The target is a cysteine-rich CPCC domain-containing protein from Planococcus.

Target sequence: MMREICPCCAYPTLEKRSYDEICILCDWEDGSYNELDPEKIDGGPNGDYSLAEARRNFEAHLTMYRKKTKDITPAVIEKKRMLMEAYESLNINNEETETIKWDKIVKLEQSLNLQG

Starting minibinder sequence: MSEEERRRIERARAMAEEAIRRYPDDPMVVKHARSVLRAVERGEVDRHQLENMARYVSRASGIPEEELVRRLLGGQ

The two are predicted to dock like this:
Amino acid sequence: MMREICPCCAYPTLEKRSYDEICILCDWEDGSYNELDPEKIDGGPNGDYSLAEARRNFEAHLTMYRKKTKDITPAVIEKKRMLMEAYESLNINNEETETIKWDKIVKLEQSLNLQG
Amino acid sequence: MSEEERRRIERARAMAEEAIRRYPDDPMVVKHARSVLRAVERGEVDRHQLENMARYVSRASGIPEEELVRRLLGGQ
Repeated sequence: MMREICPCCAYPTLEKRSYDEICILCDWEDGSYNELDPEKIDGGPNGDYSLAEARRNFEAHLTMYRKKTKDITPAVIEKKRMLMEAYESLNINNEETETIKWDKIVKLEQSLNLQG
Repeated sequence: MSEEERRRIERARAMAEEAIRRYPDDPMVVKHARSVLRAVERGEVDRHQLENMARYVSRASGIPEEELVRRLLGGQ
């Protein structure tokens, strides 16, 4: 499975860069935003969020959104942290094969609750 | 706005609303359909957004992706 890195959360959540895919972890919509200007608000699908702010919000509370705009539940936070750990396991040279690691990742992605 | 563009927007809204109704527990369907609905509210829907929604709806429904794209872009 080919995956690309989300520019907001830095995890391999996307199938294709710059194709308006929405990251399952942080909700950043990856369109034609200029990553070299991370403080710009360009009026695109991410509204009044700059990439720099989205990154800070994800680091702080696991979503690109300001906490008052979208508050995620403790259950969702736990699922996101498990998924993040599963992605991070791809960088560890251990006895698990890439296939095993990706199977765990896909199952965790499927278990993440739908939130608007 | 052209009449064809208006019809495309109407089809995009219809498919997005139906997708959320049918597949409320599929995270990628719902997120992409909602992105289309927000774009519809702005009056501008990007082709990539429509294709992404169609891909996830296709995976959930079993309908071929090319058929869903055709419906969105005015094939029928």

All structures and changes in binding described here are computed predictions, not laboratory measurements.

The first variant changes the binder's methionine 1 to glutamine and glutamine 49 to glycine, and is predicted to be a far worse binder. Met1 has no stable contact to lose, whereas Gln49, in helix 3, rests against target Asp20. Glycine removes that side chain and may loosen the helix, which could explain why no reliable binding pose emerges.

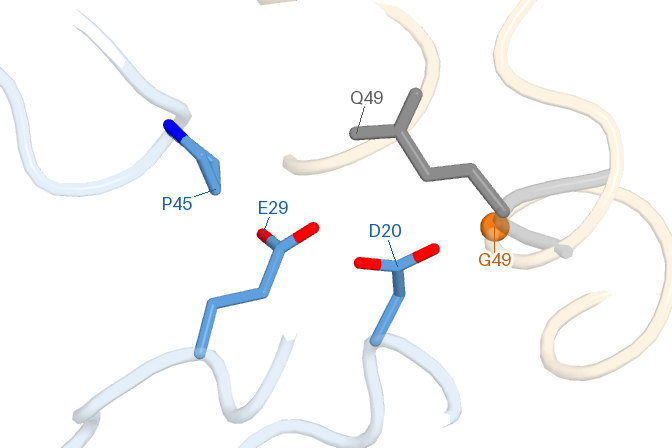
Glutamine 49 to glycine, overlaid on the earlier pose, with the old side chain gray, the new residue orange and target Asp20, Glu29 and Pro45 blue. In every panel, a dashed line is a polar contact in that particular model; the text goes by what most predictions agree on, which may be fewer bonds.

Changing proline 24 to lysine and asparagine 52 to proline greatly weakens predicted binding. Loop residue Pro24 makes no lasting contact, but Asn52, in helix 3, hydrogen-bonds to the backbone of target Tyr19 and Asp20. Proline cannot donate such bonds and tends to break helices, plausibly why the complex becomes uncertain.

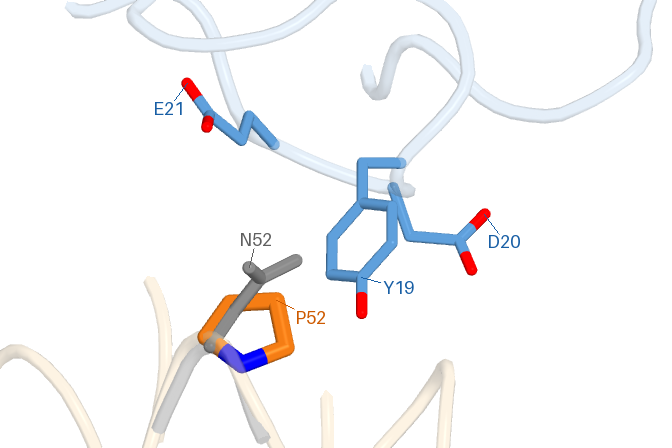
Asparagine 52 to proline, overlaid on the earlier pose beside target Tyr19, Asp20 and Glu21.

With aspartate 26 to asparagine and aspartate 46 to lysine, both in loops, predicted affinity is higher than the starting design's. Asp46 sits near the similarly negative target Asp20, and Lys46 turns that repulsion into a salt bridge. The pose shifts, and binder residue 26 grazes target Asn113 instead of Leu114. The charge reversal is a plausible cause, though it is not isolated. Both substitutions are carried forward.

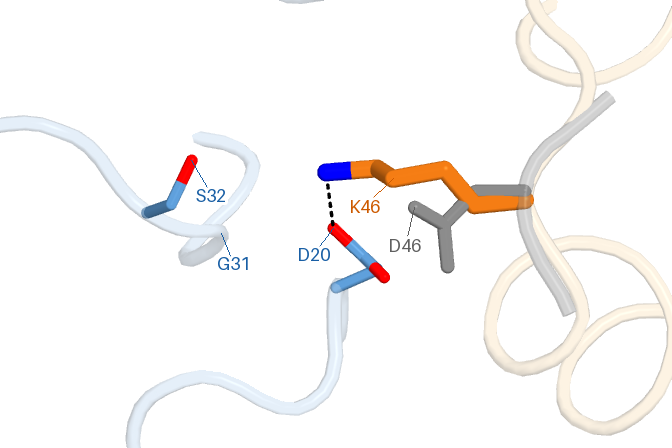
Aspartate 46 to lysine, with target Asp20, Gly31 and Ser32.

With arginine 38 to methionine and asparagine 52 to histidine in place, the binder is predicted to fall far short of the best design so far. No dependable pose remains. Arg38, in helix 2, only brushes target Pro45, so the likelier problem is that a bulkier histidine cannot reproduce Asn52's bonds to the target backbone.

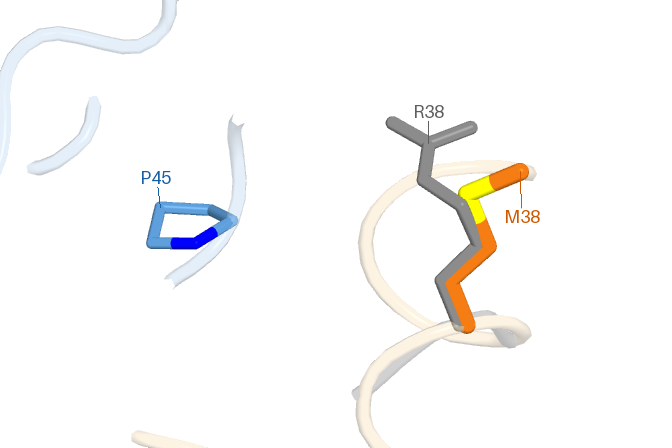
Arginine 38 to methionine, overlaid on the earlier pose near target Pro45.

Changing aspartate 25 to glutamine leaves the modelled hold neither firmer nor looser. This loop residue skims target Asn113 and Leu114 before, and Asn113 and Gln115 after, so its charge seems to matter little.

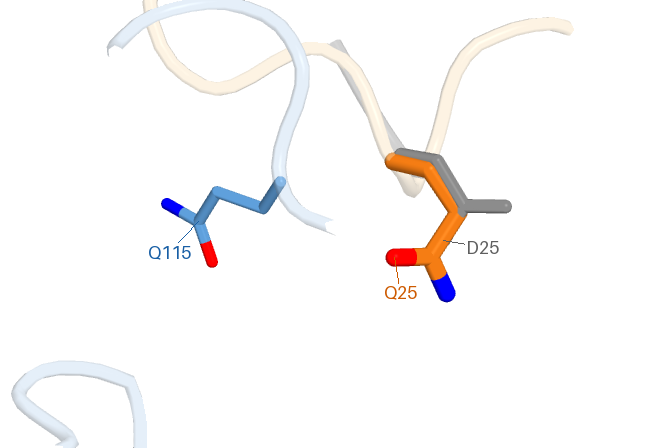
Aspartate 25 to glutamine, with target Gln115.

After methionine 28 to glutamine and histidine 48 to arginine, binding is expected to decrease sharply. Met28, in helix 2, lies against target Ile24 and Asn113, with a backbone hydrogen bond to the latter, while His48, in helix 3, rests on target Tyr19 and Asp20. The variant docks differently. Gln28 hardly reaches target Asp27, and Arg48 forms a salt bridge with target Glu21 but approaches the target's positive Arg3. The new contacts apparently cannot replace the old.

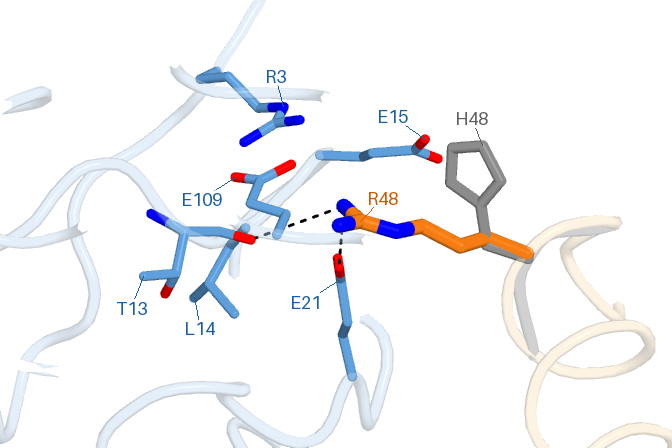
Histidine 48 to arginine, with the old binder overlaid on the new pose near target Arg3, Thr13, Glu15 and Glu21.

Lysine 31 to threonine, together with lysine 46 to glycine, gives what is predicted to be a much poorer binder. Lys31, in helix 2, lies along target Ile22 and pairs with target Asp27, while Lys46 pairs with target Asp20. Neither replacement can form a salt bridge, which may be why the binder finds no convincing placement.

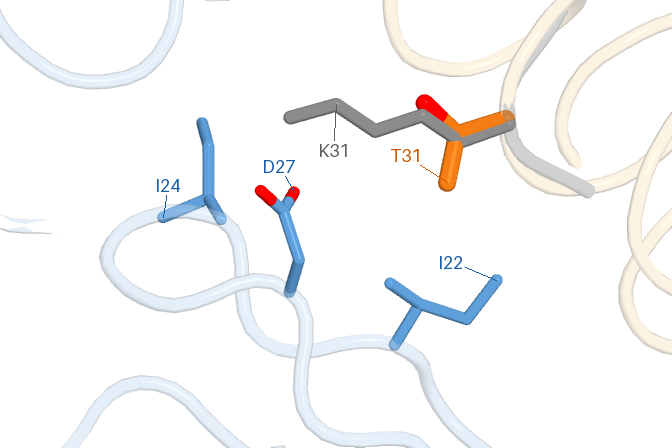
Lysine 31 to threonine, overlaid on the earlier pose beside target Ile22, Ile24 and Asp27.

The computed consequence of arginine 42 to lysine and lysine 46 to asparagine is greatly weakened binding. Arg42, in helix 2, lightly touches the target loop from Gly43 to Pro45, and neutral Asn46 cannot keep the salt bridge to target Asp20. The pose becomes unreliable. Since the starting design docks without that bridge, its loss may not be the whole explanation.

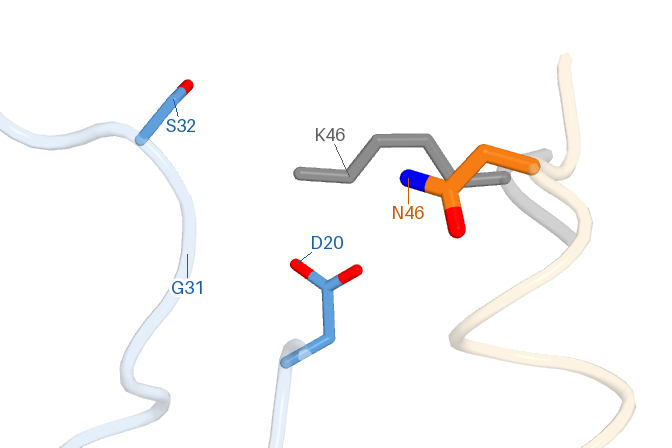
Lysine 46 to asparagine, overlaid on the earlier pose beside target Asp20, Gly31 and Ser32.

For histidine 32 to leucine, predicted affinity is far lower than that of the best design so far. His32, in helix 2, sits against target Glu21 and Ile22, and with leucine no trustworthy complex forms. The site may need a flat ring, a polar group or both, and leucine offers neither.

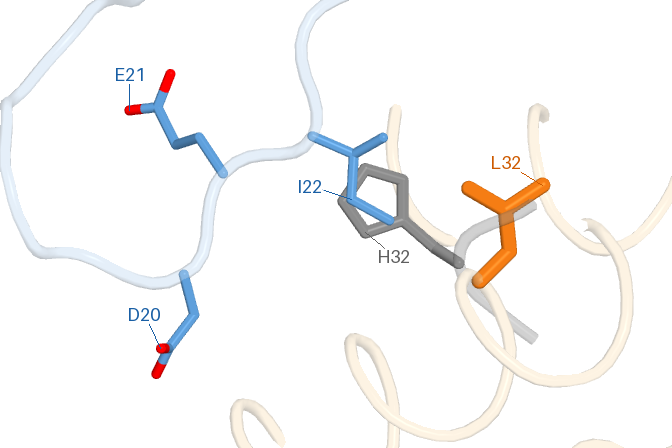
Histidine 32 to leucine, with target Asp20, Glu21 and Ile22.

With histidine 32 to tyrosine in place, the binder is predicted to outbind the best design so far. Tyr32 keeps the packing against target Glu21 and Ile22 and adds a hydrogen bond to the Ile22 backbone, suggesting that a ring with a longer polar reach suits this site. Elsewhere, binder Arg42 settles against target Gly44, while binder Met28 leaves target Ile24. Tyr32 is carried forward.

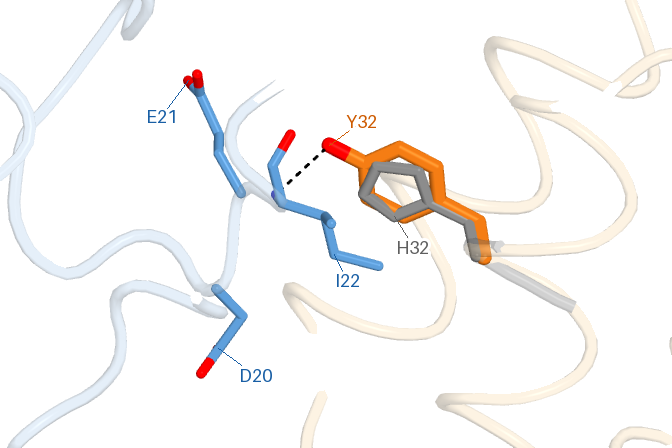
Histidine 32 to tyrosine, with target Asp20, Glu21 and Ile22.

Changing glutamine 49 to glycine and asparagine 52 to glutamate makes the modelled hold far looser. Gln49 by now hydrogen-bonds to target Glu29 as well as touching target Asp20, and glycine has no side chain for either job. Glutamate replaces Asn52's hydrogen-bond donor with a negative charge near that same aspartate. Either change could account for the lack of a credible pose.

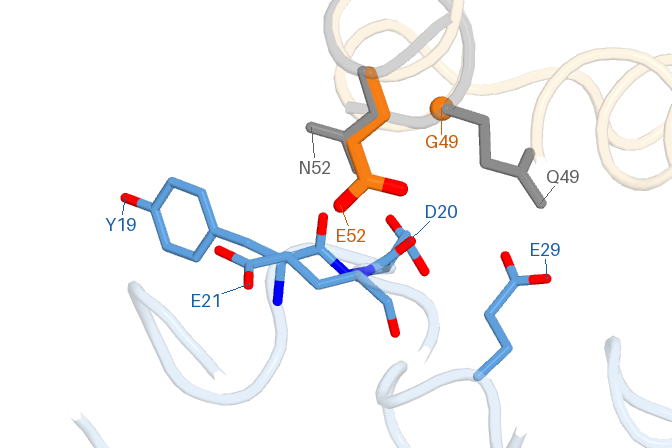
Asparagine 52 to glutamate and glutamine 49 to glycine, overlaid on the earlier pose beside target Tyr19, Asp20, Glu21 and Glu29.

After proline 27 to valine and methionine 28 to valine, both early in helix 2, binding is expected to increase. Previously, Pro27 rests against target Asn113, Gln115 and Gly116, and Met28 against Asn113. Now both valines hydrogen-bond through their backbone to that of Asn113, with Val27 still touching Gln115 and Val28 touching Asn113. Replacing proline frees a backbone NH, which may help, although the two effects cannot be separated. Both valines are kept.

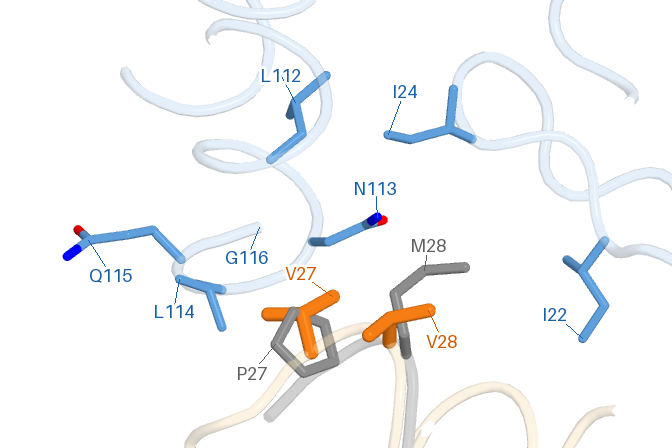
Proline 27 to valine and methionine 28 to valine, with target Ile22, Ile24 and Leu112 through Gly116.

Histidine 48 to phenylalanine yields a far worse binder in the prediction. Phe48 retains contact with target Tyr19 and Asp20 and adds Glu21, but the pose shifts and binder Val27 and Val28 lose their backbone bonds to target Asn113. A larger, nonpolar ring here seems to pull a distant part of the interface out of alignment.

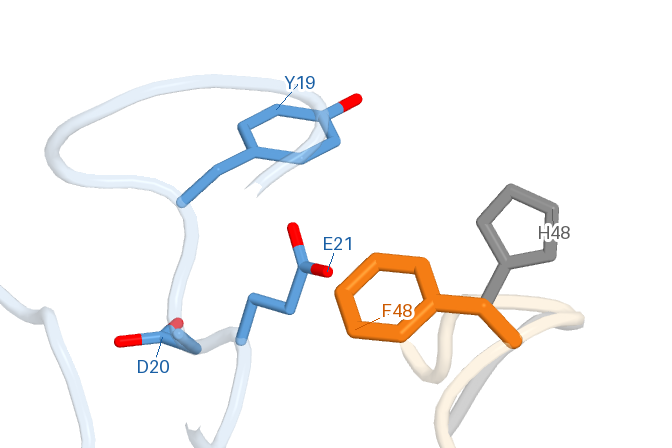
Histidine 48 to phenylalanine, with the old binder overlaid on the new pose near target Tyr19, Asp20 and Glu21.

Aspartate 25 to glutamine, tried again on the best design so far, preserves predicted binding. Either side chain merely grazes target Leu114, as befits a peripheral position. Asp25 stays.

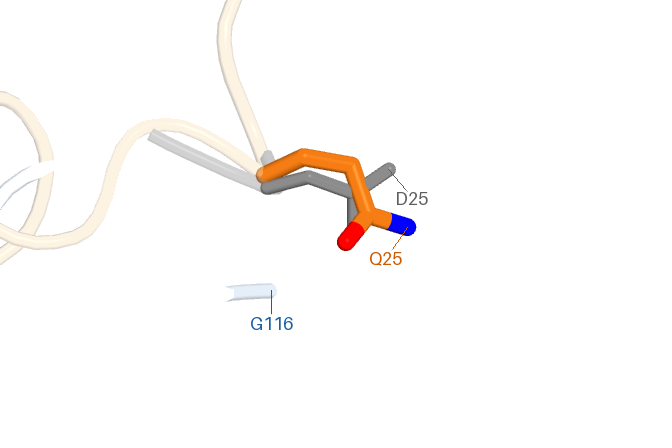
Aspartate 25 to glutamine, with target Gly116.

With aspartate 25 to serine and tyrosine 32 to phenylalanine, computed affinity is much lower. Phe32 contacts target Asp20, Ile22 and Glu29 but has no hydroxyl to bond with the Ile22 backbone. The binder shifts, bringing Ser25 against target Gly116 and breaking the valines' backbone bonds to target Asn113. Since position 25 tolerates glutamine, the missing hydroxyl is the likelier cause, though serine may contribute.

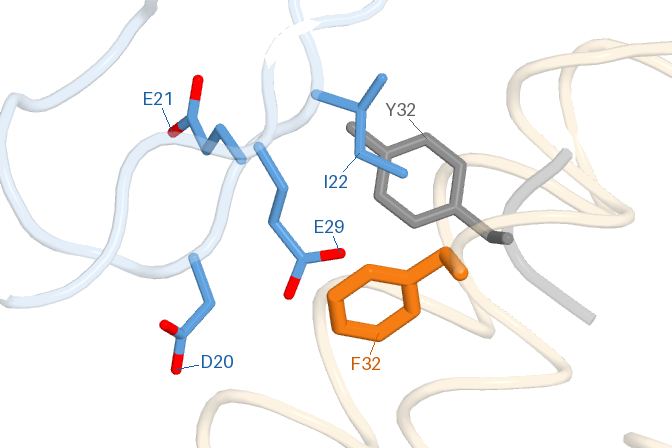
Tyrosine 32 to phenylalanine, with target Asp20, Glu21, Ile22 and Glu29.

With arginine 42 to phenylalanine in place, the binder is predicted to trail the best design so far by a wide margin. Arg42 lies against target Gly44 and Pro45, whereas Phe42 finds no lasting partner. As the pose shifts, target Glu29 trades its hydrogen bond with binder Gln49 for a salt bridge with binder Arg38. A long, flexible side chain may follow this target loop better than a rigid ring.

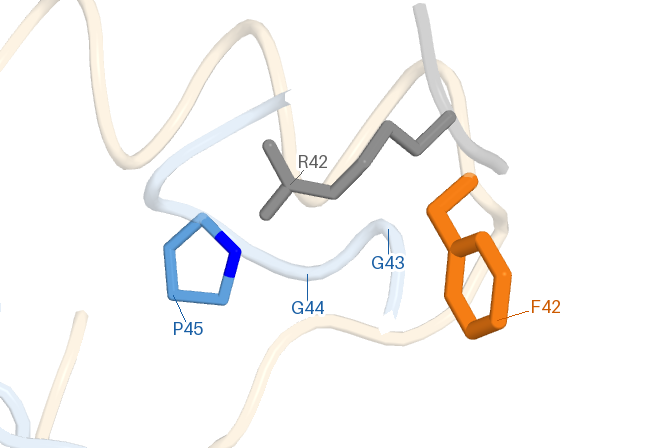
Arginine 42 to phenylalanine, with target Gly43, Gly44 and Pro45.

Changing lysine 46 to isoleucine loosens the modelled hold. The salt bridge to target Asp20 gives way to a faint contact, and a new hydrogen bond from binder His48 to Asp20 apparently does not compensate. Made alone, this substitution supports the value of a positive charge at position 46.

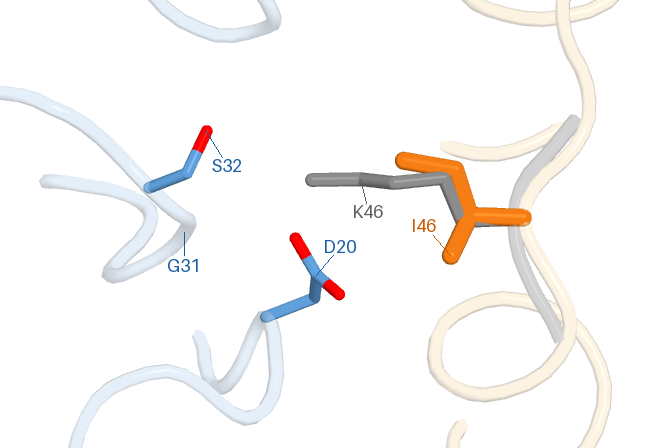
Lysine 46 to isoleucine, with target Asp20, Gly31 and Ser32.

After arginine 34 to glutamine, binding is expected to stay level. Neither side chain at this helix 2 position engages the target consistently, and Arg34 stays.

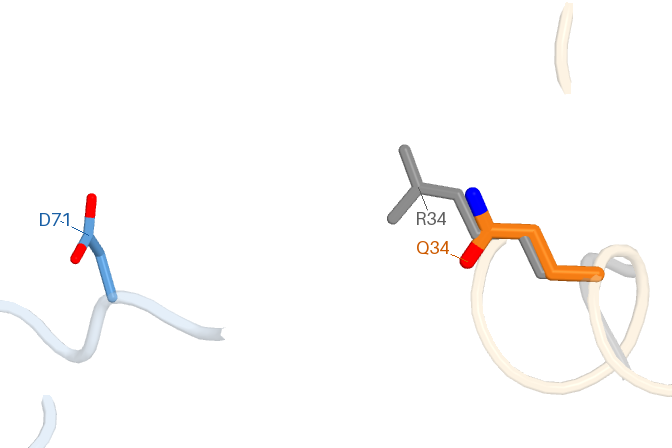
Arginine 34 to glutamine, with target Asp71.

The best design overall combines aspartate 26 to asparagine, proline 27 to valine, methionine 28 to valine, histidine 32 to tyrosine and aspartate 46 to lysine. It is predicted to bind far better than the starting design, through a confidently modelled interface.

Final sequence: MSEEERRRIERARAMAEEAIRRYPDNVVVVKYARSVLRAVERGEVKRHQLENMARYVSRASGIPEEELVRRLLGGQ

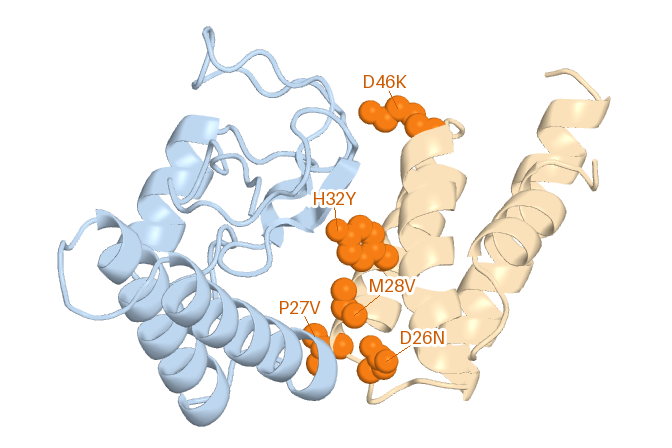
The final complex, with the target pale blue, the binder pale orange and the side chains that differ from the start as orange spheres.

The predictions favor a binder that meets this target's acidic side chains with positive or polar groups: Lys46 for target Asp20, Lys31 for target Asp27, and Ser35 and Gln49 for target Glu29. They also favor hydrogen bonds to the target's backbone, made by the Tyr32 hydroxyl at Ile22, the Asn52 amide at Tyr19 and Asp20, and the main chain of Val27 and Val28 at Asn113. The binder's polar His48 ring against target Tyr19 and Asp20, and its flexible Arg42 against target Gly44 and Pro45, complete the fit, while binder positions 25 and 34 tolerate glutamine.

The clearest things to avoid in the binder are nonpolar replacements for these polar contacts: leucine at 32, phenylalanine at 42 or 48, and isoleucine at 46. Less directly, paired substitutions argue against a negative charge at 46, phenylalanine at 32, glycine at 49 and the loss of Lys31 or Asn52.